Q: How does a binder grip a surface where acidic side chains lie among exposed hydrophobic ones, given that covering a charge costs it its water? That is the problem at this site on bacterial ribose 5-phosphate isomerase B.

The target sequence is: MKIFVGADHAGFELKNVLIDYLKGMGHEVEDKGALEYNESDDFPDFIIPVAREVSMHPNEVKGIVLGGSGQGEAMCANRFKHVRATVYYGKATSLVEEKDSIIKLSRDHNNGNVLSIGARFITADEMKEAVKEWLETPFTEGSRHQPRIDKIDRIQNT

The starting nanobody is: QWQLVESGGGLVQAGGSLRLSCTASGFPLRRYQNGWYRQTAGNEREWVALIFLRDDISYADSVKGRFTISRDNAKNTVYLQMNSLKPEDTAVYYCTANNIMGPEGNKRYWGQGTPVTVSS

The predicted pose of the binder on its target:
């Protein structure tokens, strides 16, 4: 699968670990930067190119973005048409006996196509586990979830 | 006076071992992400081994099973134990410390590098 990645200085080193992991799984990876560590960089400069690619090919490619918290990165990505970015902070315990992981729900229920990782909140091993599950979880087109996604896409129509 | 000083580089035959050390002065290493990078002639620096927050350790695929990163907080020192060395491991090795946690904490520190040559 073609995967685009991007990170500012806070996610830079974790992005390097991610790229090696994705290539080891057999994915084609395109690094949208940062390509060099720059302590003064701004996260939109690296998230925008990822989100643009996913926006143009929302069913064919995926994006993974990394930063300090992952919050601004997801907000930035979600400004693009057809992008469905979610943030992951590790395993969550459901209060209502939900059996699926939050990663599975982001894919199976919401057709998430950008995953946002906060380097201050998630370990490299937790990231690898989440990314593997995320990439291996399909979305079922035409499920009961599709009409909700269609409503989201309608927001971006004028 | 924030410094990282590497030591332990040198010439070694293939199959041999070296232990690199990197000692910080002026700041505590435990509050930073630490790691080792290397640079071969004509190429960019590449990561080798990293210690993330909560002592989460990652290795580049090319060194997994041969290299071990560790940190001694009392000595304010990070180590790279390099075993089963190959000629492809010939590079200048740099240690680094990154602060990603504070409002002013985007600083990255590099050592000056320690050369390692692995002869066949």
């Amino acid at each position: 699968m073609k995967i685009f990645v991007g990170a500012d200085h806070a996610g830079f080193e974790l992005k390097n670990v991610l790229i090696d992991y994705l290539k080891g799984m057999g994915h084609e990876v395109e690094d949208k930067g940062a390509l060099e560590y720059n302590e003064s960089d701004d996260f939109p400069d690296f998230i925008i190119p990822v989100a643009r690619e996913v926006s143009m090919h929302p069913n064919e490619v995926k994006g993974i973005v990394l930063g300090g918290s992952g919050q601004g990165e997801a907000m930035c990505a979600n400004r693009f048409k057809h992008v469905r970015a979610t943030v992951y902070y590790g395993k969550a315990t459901s209060l209502v006996e939900e059996k699926d992981s939050i990663i599975k729900l982001s894919r199976d229920h919401n057709n998430g196509n950008v995953l946002s990782i906060g380097a201050r909140f998630i370990t490299a091993d937790e990231m690898k586990e989440a990314v593997k599950e995320w990439l291996e979880t399909p979305f079922t087109e035409g499920s009961r979830h599709q009409p909700r996604i269609d409503k989201i896409d309608r927001i971006q129509n004028t | 006076q924030w410094q990282l000083v590497e030591s332990g580089g040198g010439l070694v035959q293939a199959g041999g071992s070296l232990r690199l050390s990197c000692t910080a002065s002026g700041f505590p290493l435990r509050r930073y992400q630490n790691g080792w990078y290397r640079q071969t002639a004509g190429n960019e620096r590449e990561w080798v081994a990293l210690i993330f927050l909560r002592d989460d350790i990652s290795y580049a695929d090319s060194v997994k099973g041969r290299f071990t990163i560790s940190r001694d907080n009392a000595k304010n020192t990070v180590y790279l134990q390099m075993n089963s060395l190959k000629p492809e491991d010939t590079a200048v090795y740099y240690c680094t410390a990154n602060n990603i946690m504070g409002p002013e904490g985007n600083k990255r520190y590099w050592g000056q590098g320690t050369p390692v040559t692995v002869s066949s």

A: Structures and binding outcomes alike are predicted from models of the complex, not measured. Numbering runs sequentially along each chain, without an antibody scheme. At the start, the binder's framework and CDR2 lie against target helices carrying Glu13, Val17 and Ala124, while CDR3 reaches the target's His9, Tyr37 and Arg120. Each trial is compared with the baseline, the best design so far.

Q: What comes of F52Y with L53I, both in CDR2?

A: The pair is predicted to weaken binding. The binder's Phe52 rests on target Glu13, Leu14, Val17 and Ala124, while its Leu53 has no lasting contact. The variant cannot be placed reliably. The added hydroxyl is a plausible culprit, but this trial cannot separate the mutations.

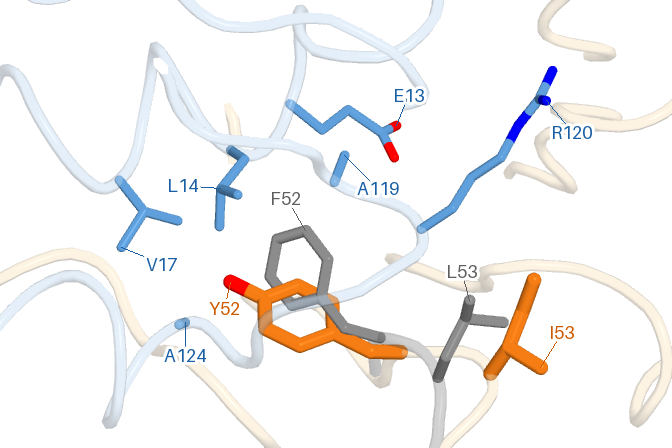
F52Y and L53I are overlaid on the earlier pose, with old side chains gray, new ones orange, and target residues including Glu13, Leu14, Val17 and Ala124 blue. Here and below, any dashes link polar atoms that lie close in one sampled model; the description keeps to bonds found in a majority of the models.

Q: And N99D, in CDR3?

A: Predicted affinity decreases. Asn99 has no consistent target partner, and the aspartate variant has no dependable pose, so contacts do not explain the loss.

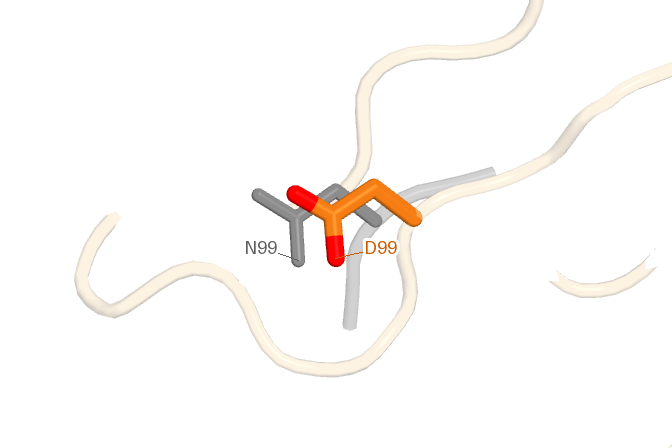
N99D is shown, with no target residue near enough to draw.

Q: What does R108F do, further along CDR3?

A: The modelled interaction gets much stronger, and this becomes the baseline. Arg108 forms a salt bridge with target Glu13 and leans on target Tyr37; phenylalanine lies against both. The binder's Gln33 also gains a hydrogen bond to Glu13, though its Trp47 loses one to target Asp20. A hydrophobic group probably suits this spot beside an aromatic ring, while neutral donors satisfy the glutamate.

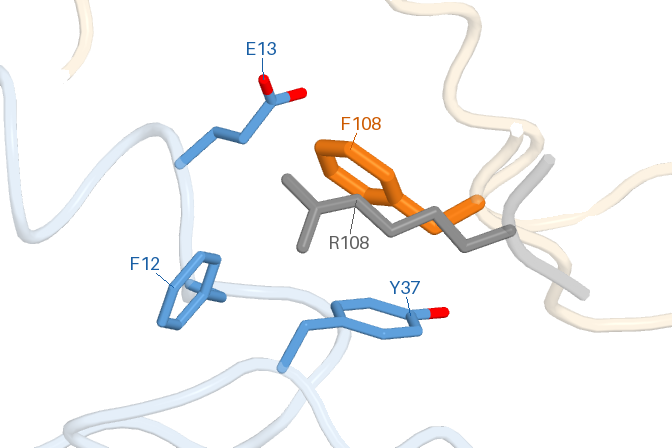
R108F is shown with target Phe12, Glu13 and Tyr37.

Q: How about M101F with F108L, in the same loop?

A: They are predicted to be tolerated, with no real change, so neither is kept. Binder position 101 makes no stable contact either way. Leu108 gives up the ring's contact with target Glu13 but stays against target Tyr37, adding a hydrogen bond from its own backbone. An aromatic ring seems unnecessary here.

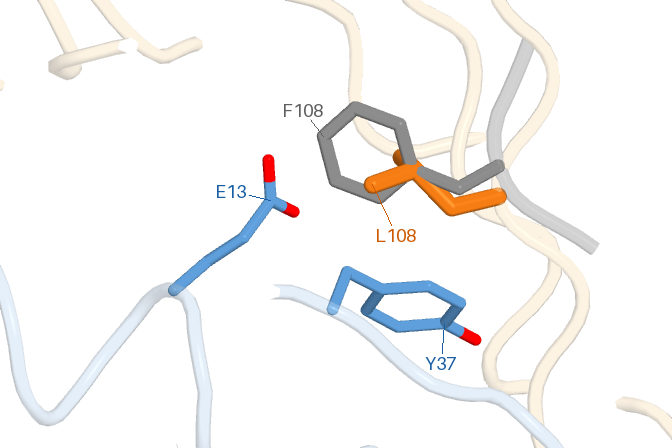
F108L appears beside target Glu13 and Tyr37.

Q: What happens when D56K reverses a charge in CDR2?

A: It is expected to hurt badly. Although Asp56 sits near the like charge of target Asp125, it touches target Thr123 and Ala124 and hydrogen bonds to the latter's backbone. Lysine retains only the Thr123 contact. It cannot accept a hydrogen bond from a backbone amide, which may matter more than relieving the repulsion.

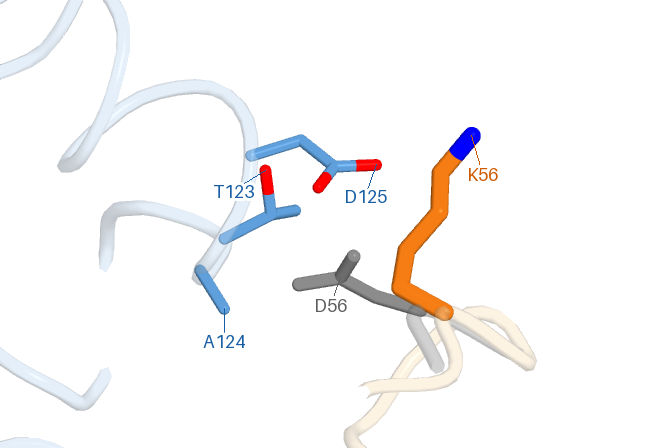
D56K is drawn with target Thr123, Ala124 and Asp125.

Q: And N106S together with F108L, in CDR3?

A: This pair is predicted to be advantageous, and both mutations enter the baseline. Asn106 touches and hydrogen bonds to target His9, whereas the shorter serine bonds to target Tyr37. Leu108 keeps the packing on that tyrosine, though not on target Glu13. The binder's Lys107 backbone also bonds to the tyrosine, and its Asp56 gains a bond to the target's Asp125 backbone. Since F108L belongs to the earlier neutral pair, serine may contribute, but it is not isolated.

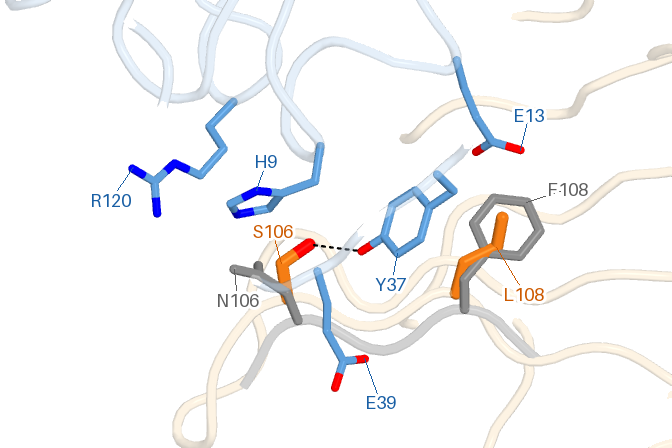
N106S and F108L are shown among target His9, Glu13, Tyr37, Glu39 and Arg120.

Q: Back in CDR2, how does R54W fare?

A: Predicted affinity decreases sharply. In this baseline Arg54 forms a salt bridge with target Glu126, while tryptophan only grazes target Thr123. The large ring apparently finds too little surface to repay the lost charge pair.

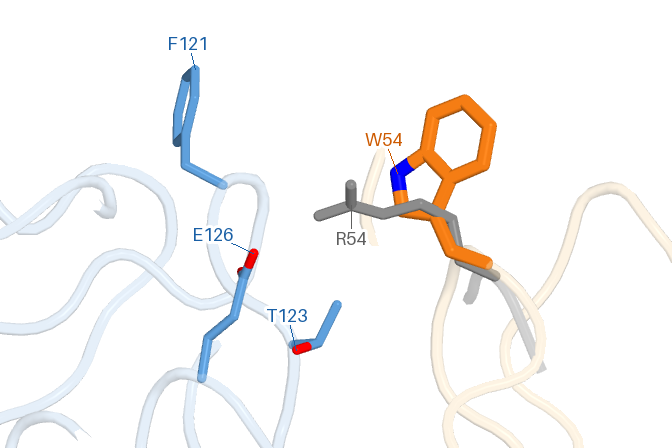
R54W is shown near target Phe121, Thr123 and Glu126.

Q: What about N98H in CDR3?

A: Predicted binding is essentially unchanged, and Asn98 stays. Both side chains touch and hydrogen bond to target Glu13, and histidine does the same with target Tyr37. Preserving the glutamate bond may explain the tolerance, but the extra contacts bring no evident gain.

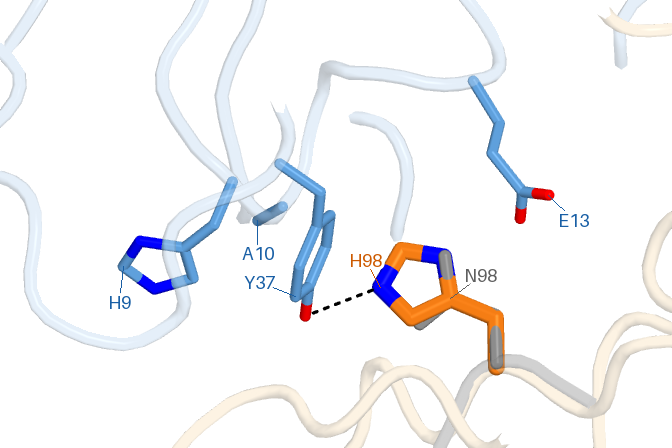
N98H appears with target His9, Ala10, Glu13 and Tyr37.

Q: What follows from combining R54N and S58K in CDR2?

A: The modelled interaction gets much weaker. The baseline has Arg54 paired with target Glu126 and Ser58 against target Val17, and the variant yields no trustworthy pose. Losing the salt bridge could be responsible, as could putting a long, charged side chain beside valine.

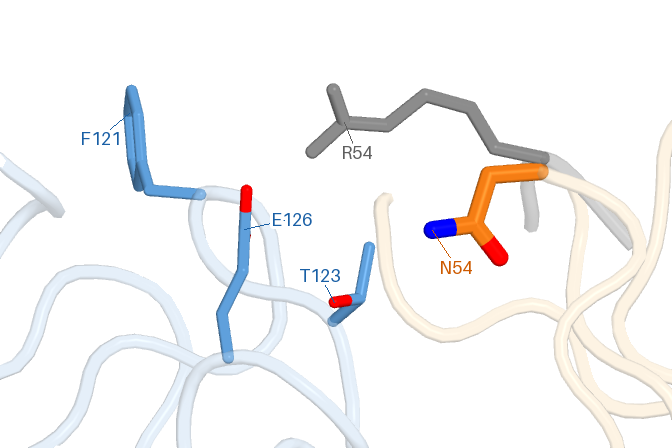
R54N is superimposed on the earlier pose beside target Phe121, Thr123 and Glu126.

Q: How does D56I turn out?

A: It is predicted to be severely damaging. Asp56 now hydrogen bonds to target Thr123 and to the backbone of Ala124 and Asp125. The isoleucine variant's placement is uncertain, but its side chain can make none of those bonds. Taken with the lysine result, this suggests that the position needs an acceptor for the exposed amides where the target helix begins.

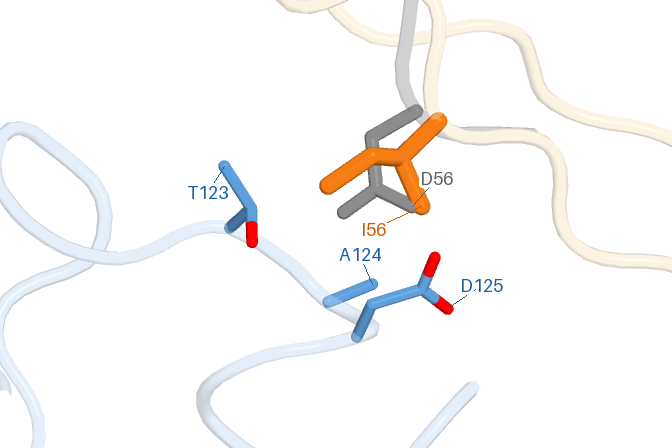
D56I is laid over the earlier pose with target Thr123, Ala124 and Asp125.

Q: What of Q33N in CDR1, with S106N in CDR3?

A: Together they are expected to hurt. Gln33 hydrogen bonds to target Glu13, which asparagine, one carbon shorter, scarcely reaches. Asn106 trades serine's bond to target Tyr37 for contact with target His9 and a bond to target Arg120. The binder's Asp56 also loses hold of target Asp125. Either mutation could account for the decline.

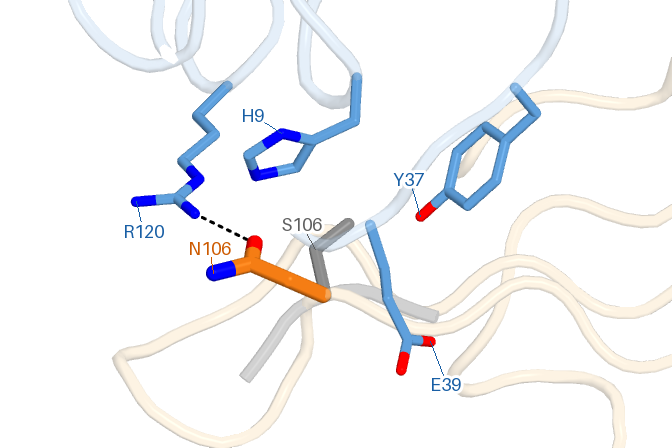
S106N is drawn with target His9, Tyr37, Glu39 and Arg120.

Q: And S58Y in CDR2?

A: It is predicted to weaken binding. Tyrosine keeps serine's contact with target Val17, reaches target Ala124 and hydrogen bonds to target Asp125. However, the binder's Phe52 loses its contact with Ala124, and its Asp56 loses both the bond to that residue and its packing on target Thr123. The larger side chain seems to gain contacts by displacing more valuable ones.

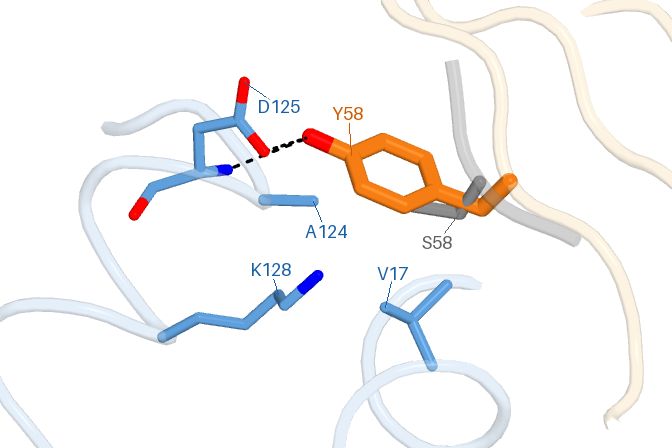
S58Y is shown with target Val17, Ala124, Asp125 and Lys128.

Q: What does F52Y do by itself?

A: Predicted affinity decreases greatly. Phe52 sits against target Glu13, Leu14, Val17 and Ala124, and with tyrosine no convincing arrangement emerges. This mostly nonpolar patch may offer the hydroxyl neither room nor a suitable partner. The loss evidently does not require L53I.

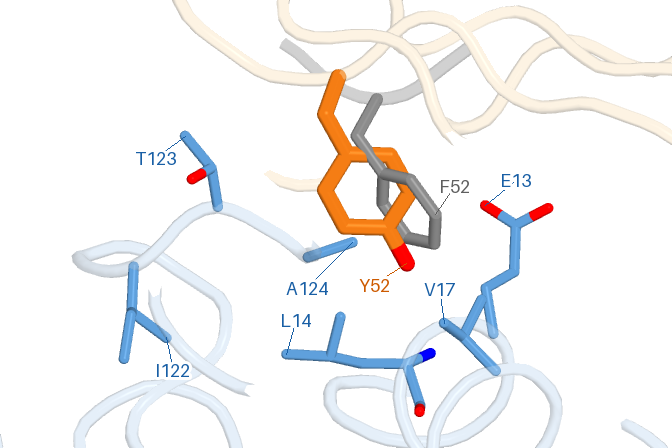
F52Y appears among target residues including Glu13, Leu14, Val17 and Ala124.

Q: How do I100V and K107Y fare in CDR3?

A: The modelled interaction gets weaker. Ile100 rests on target Arg120, whereas the smaller valine just brushes it and target Ala10. Tyr107 preserves the backbone bond to target Tyr37 but replaces lysine's salt bridge to target Glu39 with simple packing. Both losses could matter, and their shares are unknown.

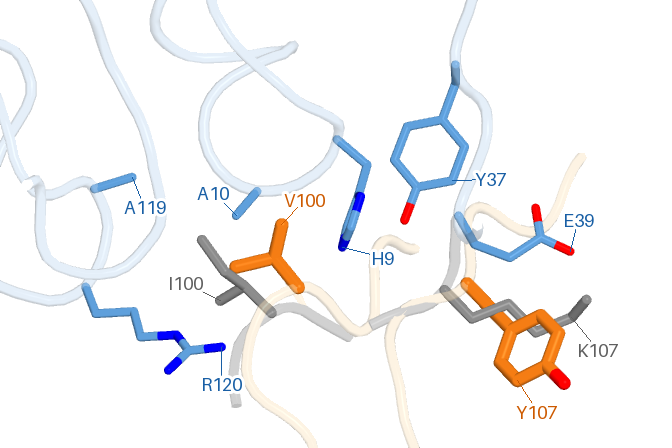
K107Y and I100V are shown with target residues including Ala10, Tyr37, Glu39 and Arg120.

Q: What about F52G with R54N, in CDR2?

A: The combination is predicted to be highly damaging. Glycine leaves nothing to cover the target patch around Leu14 and Val17, and Asn54 exchanges the salt bridge to target Glu126 for a faint touch on target Thr123. New hydrogen bonds appear elsewhere, including one between binder Ser58 and target Lys128, but they apparently cannot offset the combined losses.

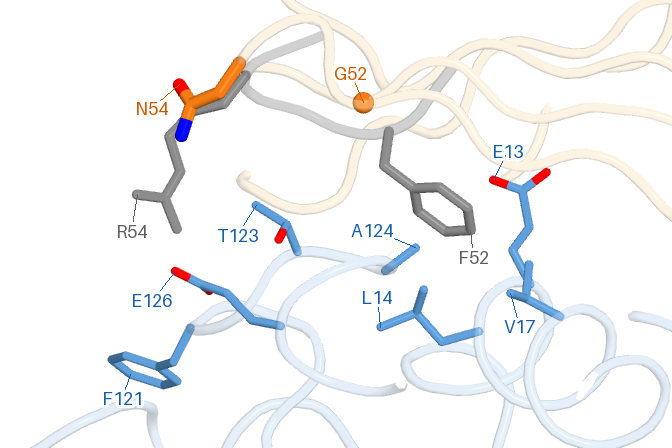
F52G and R54N are drawn with target residues including Leu14, Val17, Thr123 and Glu126.

Q: And L108D in CDR3?

A: It is predicted to weaken binding drastically. Leu108 lies against target Tyr37, and the aspartate variant has no reliable placement. The mutation removes hydrophobic surface and would put a negative charge near target Glu13. With arginine also faring worse than phenylalanine, this position appears to prefer an uncharged, nonpolar side chain.

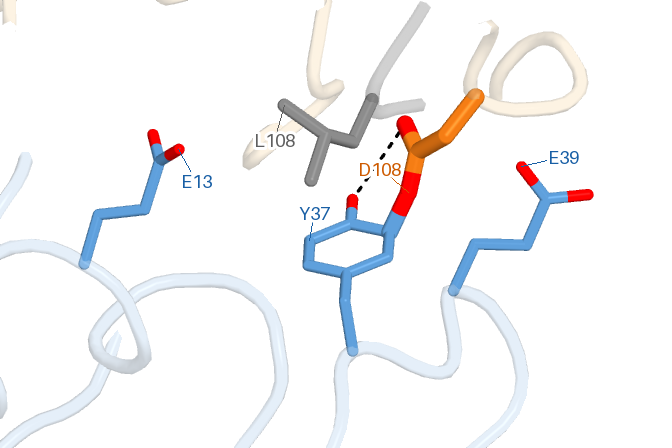
L108D is shown beside target Glu13, Tyr37 and Glu39.

Q: What is the outcome of N98R?

A: It is expected to hurt a great deal. In place of asparagine's hydrogen bond to target Glu13, arginine forms a salt bridge, bonds to the target backbone at His9 and Ala10, and touches target Tyr37. Yet binder Lys107 loses its backbone bond to that tyrosine, and binder Asp56 its packing on target Asp125. Since histidine is tolerated, arginine's length or the cost of burying its charge may be the trouble.

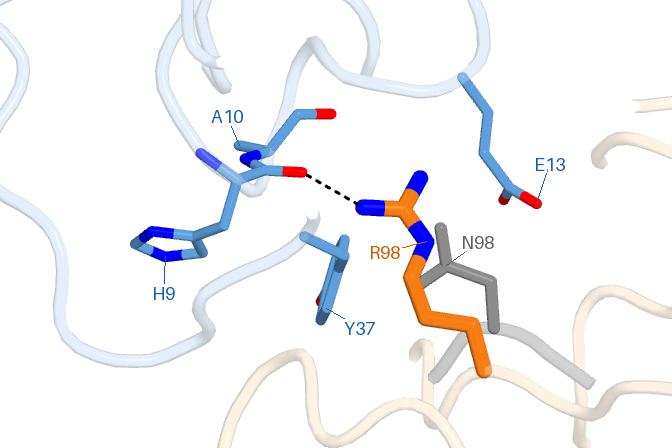
N98R is drawn with target His9, Ala10, Glu13 and Tyr37.

Q: How does F52L in CDR2 compare with the baseline?

A: Predicted affinity decreases. Leucine only skims target Glu13, Leu14, Val17 and Ala124, where phenylalanine sits snugly. The binder's Asp56 also loses its bond to target Asp125, and its Lys107 the salt bridge to target Glu39. Hydrophobicity alone seems insufficient without the ring's size and shape.

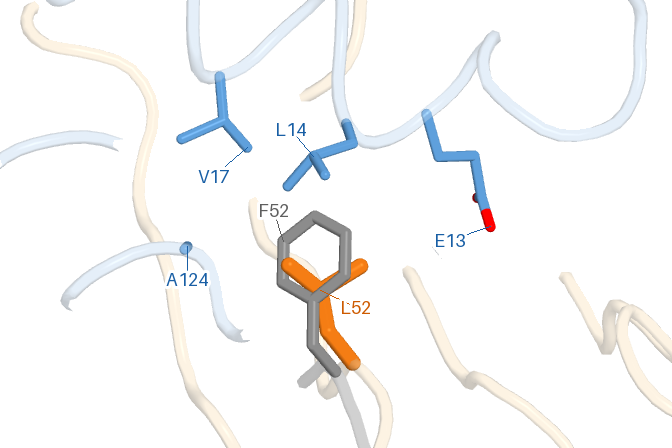
F52L appears with target Glu13, Leu14, Val17 and Ala124.

Q: Which design comes out best overall?

A: It is the one carrying N106S and R108L relative to the start, with the leucine arriving by way of phenylalanine. Its predicted binding is far stronger than the starting design's, though confidence in the modelled interface is only moderate.

Its sequence is: QWQLVESGGGLVQAGGSLRLSCTASGFPLRRYQNGWYRQTAGNEREWVALIFLRDDISYADSVKGRFTISRDNAKNTVYLQMNSLKPEDTAVYYCTANNIMGPEGSKLYWGQGTPVTVSS

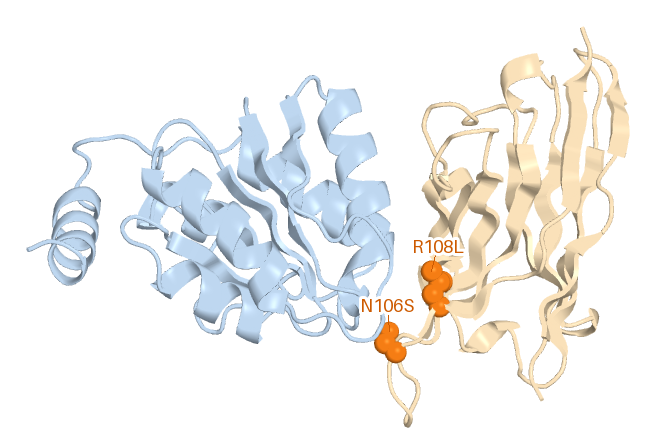
The whole final complex shows the target in pale blue and the binder in pale orange, with the side chains changed by N106S and R108L as orange spheres.

Q: So what does this target want from a binder?

A: In CDR2, the predictions favor phenylalanine at 52 over target Leu14 and Val17, an acceptor such as aspartate at 56 for the target backbone at Ala124 and Asp125, arginine at 54 facing target Glu126, and a small residue at 58. In CDR3, they favor leucine or phenylalanine at 108 against target Tyr37, and a modest polar side chain, asparagine or histidine, at 98 for target Glu13. Support for the binder's Gln33, Ile100, Ser106 and Lys107 is less direct, since it comes from paired mutations.

The predictions disfavor a charge at 108, a hydroxyl or a smaller side chain at 52, aspartate at 99, and giving up Asp56 merely to relieve a nearby like charge. They also disfavor tyrosine at 58 and arginine at 98, whose new contacts come at the expense of existing ones. Acidic as this site is, the models prefer to meet the target's Glu13 with neutral hydrogen bond donors and nonpolar packing rather than an arginine.